A methionine set among aspartates and glutamates on a surface loop marks the binding site on this target, a carboxypeptidase regulatory-like domain-containing protein from Planctomycetaceae. The binder is a helical minibinder of 67 residues. All structures and changes in binding described here are computational predictions, not experimental observations.

Target sequence: MRIRSLVAVCVLGLATGCGGDSGDKPELVLQPVTGTVKVDGQPAEGVSVTFVPADGAGPEQVAASGTTDSSGQFSLNVSPDEEGVPAGKYRVLVSKIVKPDGTPLGPDEMAADAGAENVLPPVYQDPAQTPLGADVPEGGKSFDFEVKGS

Starting binder sequence: SREYYERAAYAIKKFLRQGLFDAALYLLKQLIRRGKDNEEAREIIIIAAKKFIKVKRRYRRKRLLKQ

The binder's first helix runs from the target's Pro59 and Val62, across a strand surface, to the loop bearing Met110. Its second helix meets target Pro53, Asp55 and Pro127, and its third offers basic side chains to target Asp113 and Glu117. Each mutant is built on the incumbent, the best design so far, and ranked against it.

E3M ranks about level with the incumbent. Near the beginning of the binder's first helix, glutamate rests on target Lys25 and Pro26, whereas methionine lies against Leu28. One peripheral contact appears to substitute for another, and the mutation is not kept.

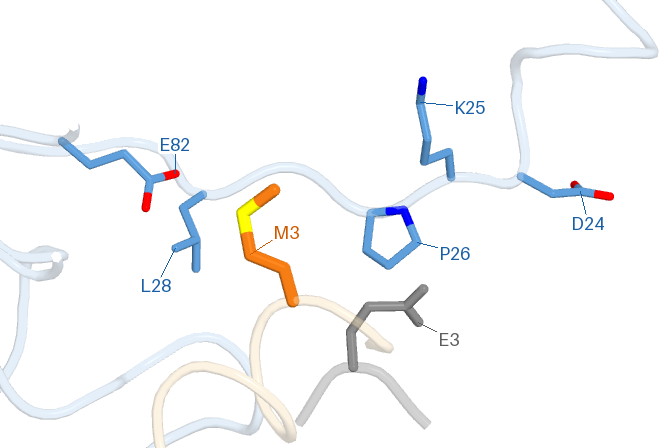
E3M beside target Lys25, Pro26 and Leu28, with the old side chain gray, the new one orange and target residues blue, as in every close-up. Dashes in these pictures mark polar contacts in a single prediction; the text goes by what most predictions agree on, which may be fewer bonds.

The double mutant Y4F/R58M ranks lower. Phenylalanine extends the binder's contact at position 4 from target Pro59 to Leu28, Glu60 and Val62. In the third helix, however, methionine gives up the salt bridge to target Asp113 and only grazes Met110, and binder Arg33 loses its bridge to target Asp55. Lost charge pairing may outweigh the added packing, but the mutations are not separated.

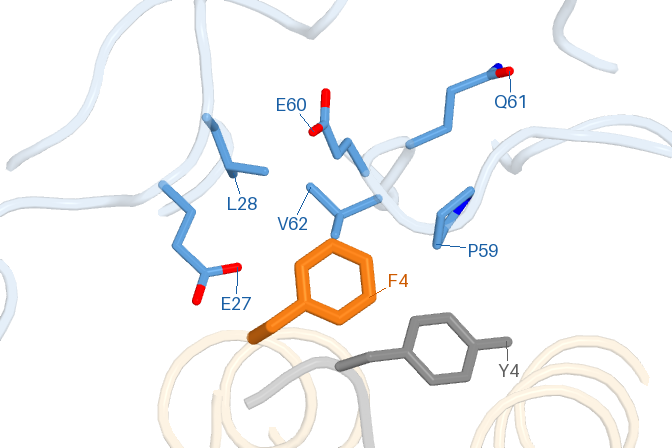
Y4F with target Leu28, Pro59, Glu60 and Val62.

Q30E, in the second helix, also ranks lower. The binder's glutamine hydrogen-bonds to the backbone of target Pro53, while glutamate finds no stable partner. A carboxylate cannot donate to a backbone carbonyl, and its charge probably suits the neighborhood of target Asp55 poorly.

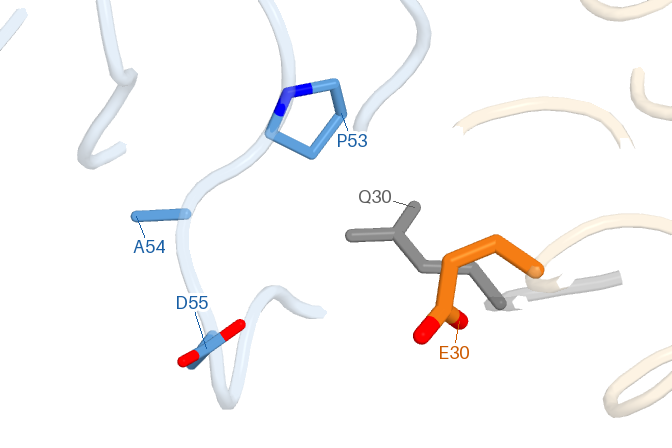
Q30E near target Pro53, Ala54 and Asp55.

F15A with E39N leaves the ranking essentially unchanged. Alanine in the first helix abandons the phenylalanine's packing on target Thr50 and Val52, while third-helix position 39 has no lasting target contact in either form. New contacts from binder Tyr10 to target Val78 and Ser79 may compensate. The pair is not retained.

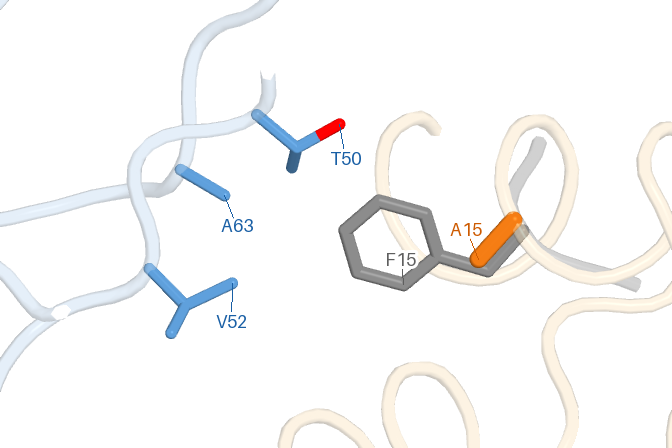
F15A facing target Thr50, Val52 and Ala63.

With R33I, the design ranks lower. Arginine in the binder's second helix forms a salt bridge with target Asp55, and the shorter, uncharged isoleucine makes no persistent contact. The lost pairing is a plausible cause, although several contacts elsewhere also shift.

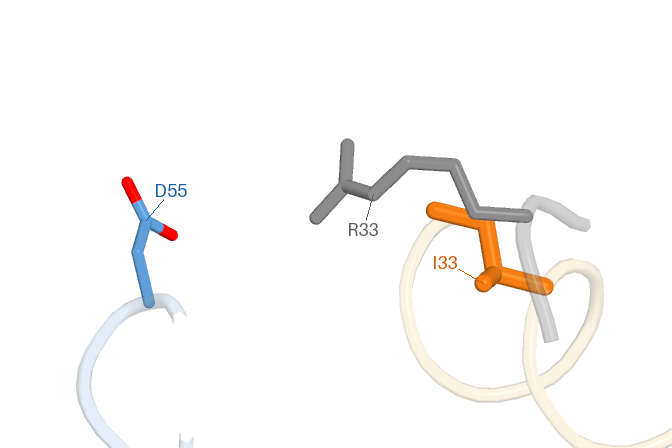
R33I opposite target Asp55.

K62R ranks neither higher nor lower. Both third-helix side chains lie against target Ala112 and pair with Asp113. Arginine adds packing on Asp113 and a hydrogen bond to the Ala112 backbone, but the shared positive charge may already supply what matters. Lysine stays.

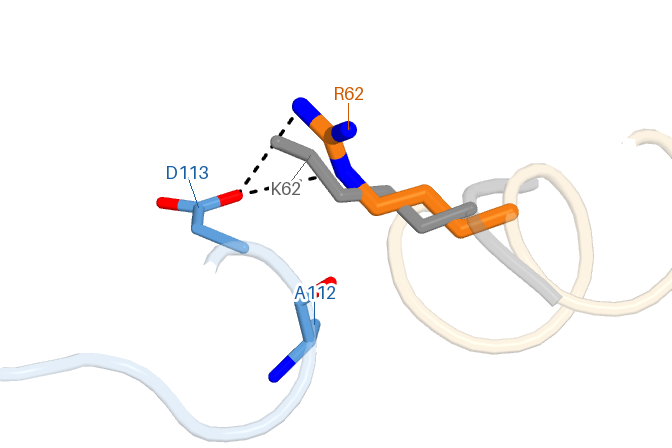
K62R with target Ala112 and Asp113.

E43M makes no appreciable difference to the ranking and is set aside. Neither side chain at this third-helix position engages the target steadily. The bridge from binder Arg33 to target Asp55 disappears here without penalty, which cautions against attributing the R33I result to that bridge alone.

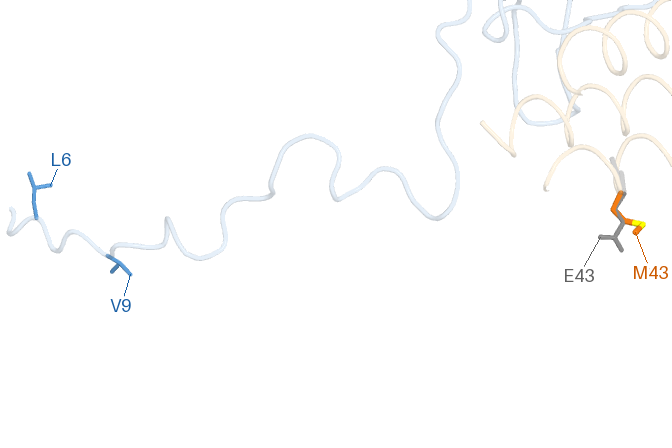
E43M with target Leu6 and Val9.

Y4W ranks alongside the incumbent. The binder's tyrosine sits on target Pro59, whereas tryptophan hydrogen-bonds to the backbone of Gln61 in the same loop. The larger ring seems only to exchange one interaction for another, so tyrosine remains.

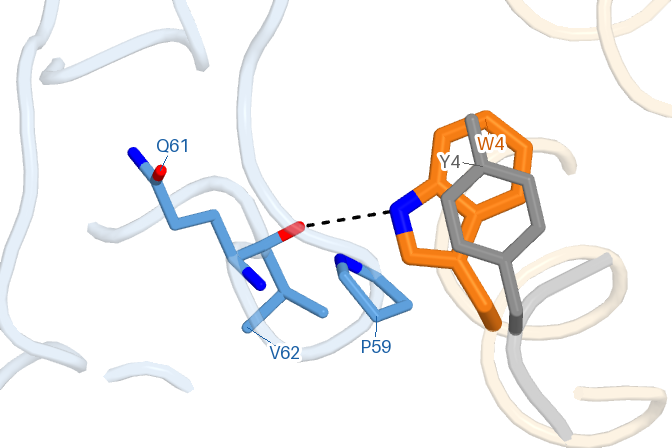
Y4W beside target Pro59, Gln61 and Val62.

G19N ranks higher and becomes the incumbent. In the turn between the binder's first and second helices, glycine scarcely reaches target Ala111, while asparagine packs against both Ala111 and Ala112. Asparagine tolerates many of the turn conformations that glycine adopts, so it probably fills a gap without straining the backbone.

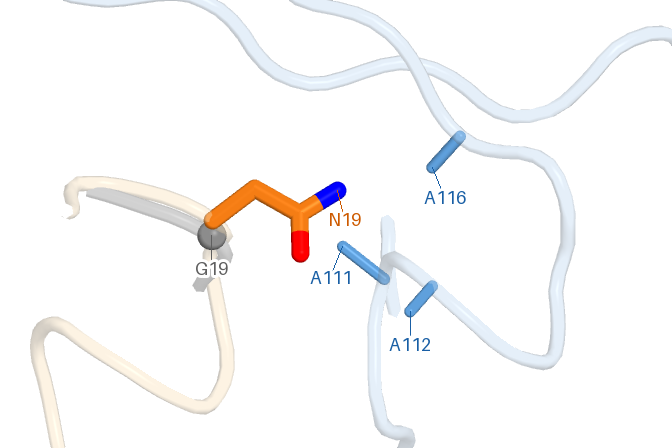
G19N near target Ala111, Ala112 and Ala116.

The ranking holds steady with R42K, which is not adopted. This third-helix position has no sustained contact with the target before or after the mutation, and its charge is conserved.

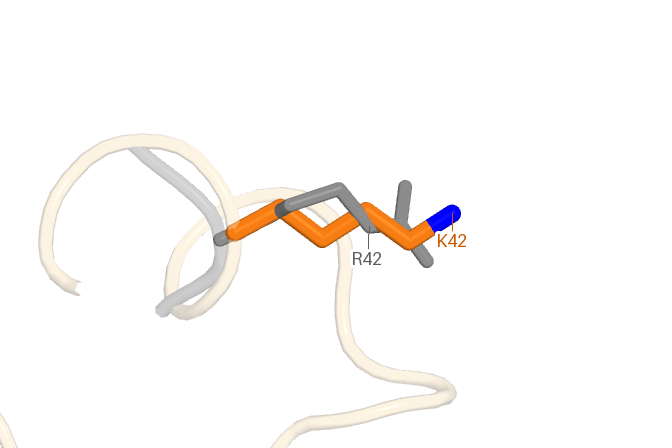
R42K, with no target residue close enough to be drawn.

R17I combined with D22A ranks lower. At the end of the binder's first helix, arginine lies along target Asp108, Glu109 and Met110. Isoleucine keeps Met110 and the backbone-to-backbone hydrogen bond with Ala111, but loses the acidic residues. Alanine in the second helix still touches target Asp126 and removes a like-charge pairing. Losing a long cation beside an acidic loop could explain the result, though either mutation may contribute.

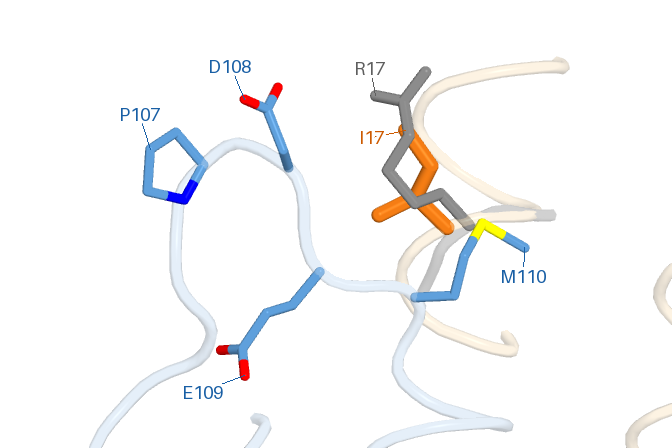
R17I along target Pro107, Asp108, Glu109 and Met110.

A8L ranks higher and is carried forward. Alanine in the first helix has no steady target contact, but leucine reaches target Val62. Neighboring binder Tyr4 also gains contact with that valine and a hydrogen bond to the target's Pro59 backbone. The larger aliphatic side chain appears to complete a small hydrophobic cluster.

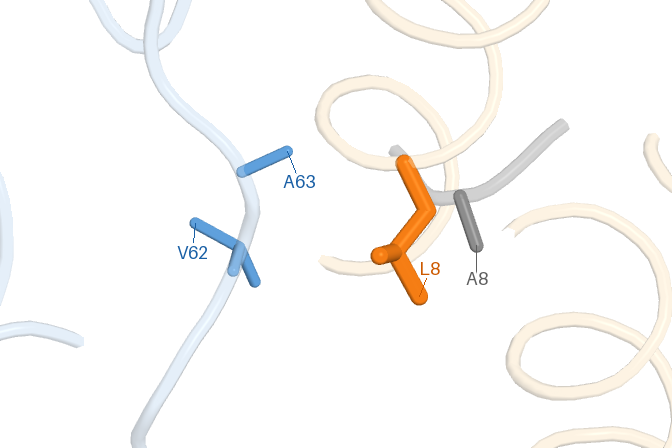
A8L with target Val62 and Ala63.

The D22P mutant ranks lower. Proline replaces a binder aspartate that sits close to the like charge of target Asp126, and it packs on that residue, so the local contacts do not explain the decline. Farther away, binder Tyr4 loses its hold on target Pro59 and Val62, suggesting that proline early in the second helix alters how the binder sits.

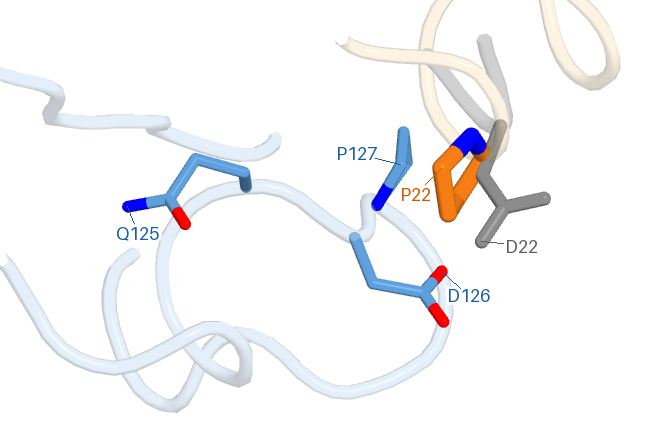
D22P beside target Gln125, Asp126 and Pro127.

Pairing L8V with D22T gives a design that ranks lower. Valine at binder position 8 no longer reaches target Val62, consistent with a need for leucine's length. Threonine at position 22 packs on target Asp126 without the charge repulsion. The individual effects are unresolved, but removing that repulsion again comes with no net benefit.

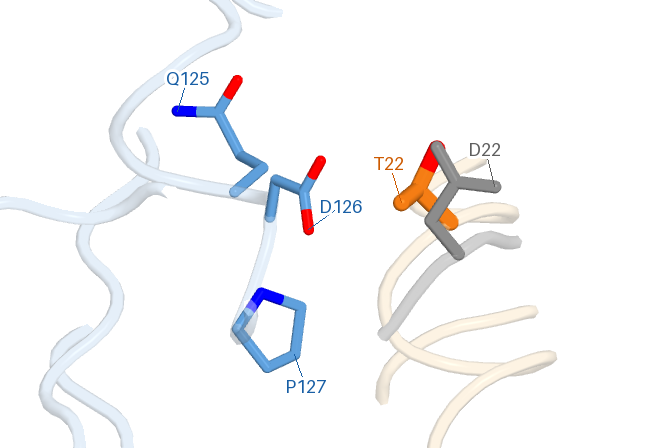
D22T with target Gln125, Asp126 and Pro127.

Q18F ranks lower than the incumbent. Glutamine, at the end of the binder's first helix, hydrogen-bonds to target Ser95 and rests on Ile97. Phenylalanine keeps Ile97 and adds Leu105, but cannot make the hydrogen bond. The polar interaction seems to be worth more than the extra hydrophobic surface.

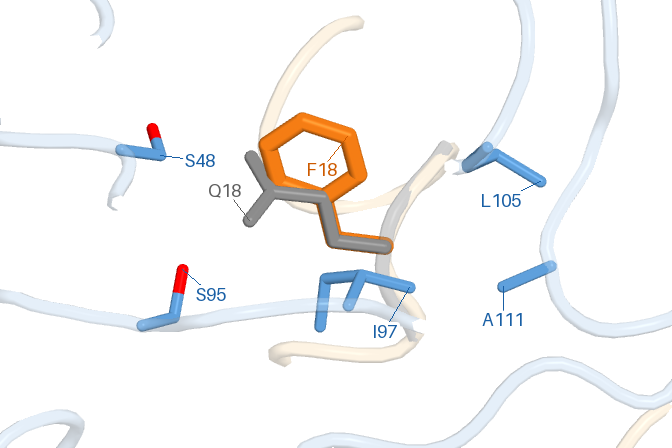
Q18F among target Ser95, Ile97 and Leu105.

Y4R together with A23G ranks higher, and both mutations are kept. Arginine at binder position 4 preserves the hydrogen bond to the target's Pro59 backbone and the contact with Val62, while trading packing on Leu28 and Pro59 for Glu60. Its charge may suit this acidic region, although no salt bridge forms. In the second helix, alanine rests on target Pro127, whereas glycine merely brushes Leu93, Gln125 and Pro127. Neither mutation is tested alone, so the gain belongs to the pair.

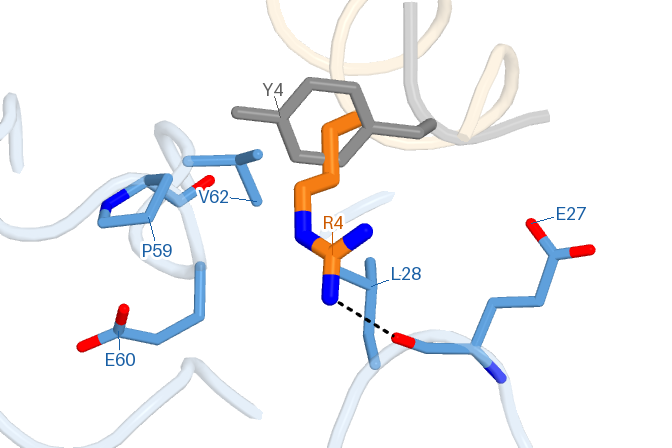
Y4R with target Leu28, Pro59, Glu60 and Val62.

The best design overall carries Y4R, A8L, G19N and A23G. It ranks far higher than the starting binder, and its interface is predicted with confidence.

Final binder sequence: SRERYERLAYAIKKFLRQNLFDGALYLLKQLIRRGKDNEEAREIIIIAAKKFIKVKRRYRRKRLLKQ

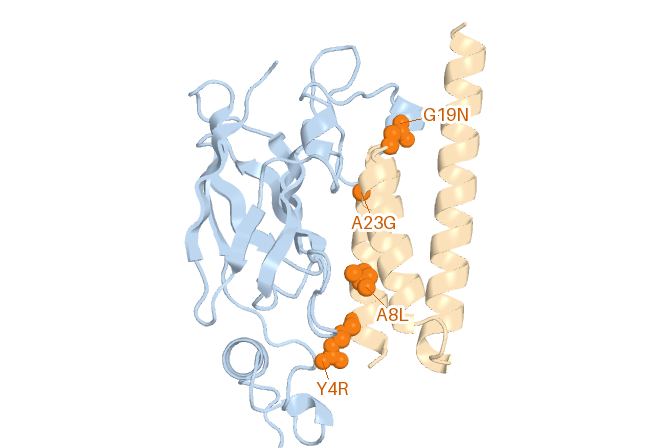
The whole final complex, with the target pale blue, the binder pale orange and side chains that differ from the start shown as orange spheres.

The predictions favor a binder that fills small nonpolar gaps while preserving its polar contacts. The clearest gains come from leucine at binder position 8, against target Val62, and asparagine at position 19, against target Ala112. Glutamines at binder positions 18 and 30 are preferred, probably as hydrogen-bond partners for target Ser95 and the Pro53 backbone. Arginine at position 4 is favored in company with glycine at 23.

The acidic surface appears to suit long, basic binder side chains: Arg17 along the target's Met110 loop, Arg58 and either lysine or arginine at 62 beside target Asp113, and Arg33, which starts out paired with target Asp55. The evidence for Arg17 and Arg58 comes only from double mutants. Binder positions 3, 42 and 43 tolerate the substitutions tried, as do 15 and 39 together.

The modelled rankings argue against an acid at binder position 30, an aromatic ring at 18, and hydrophobic replacements for the arginines at 17, 33 and 58. They also favor leaving binder Asp22 in place despite its proximity to target Asp126, since every mutant that replaces it ranks lower.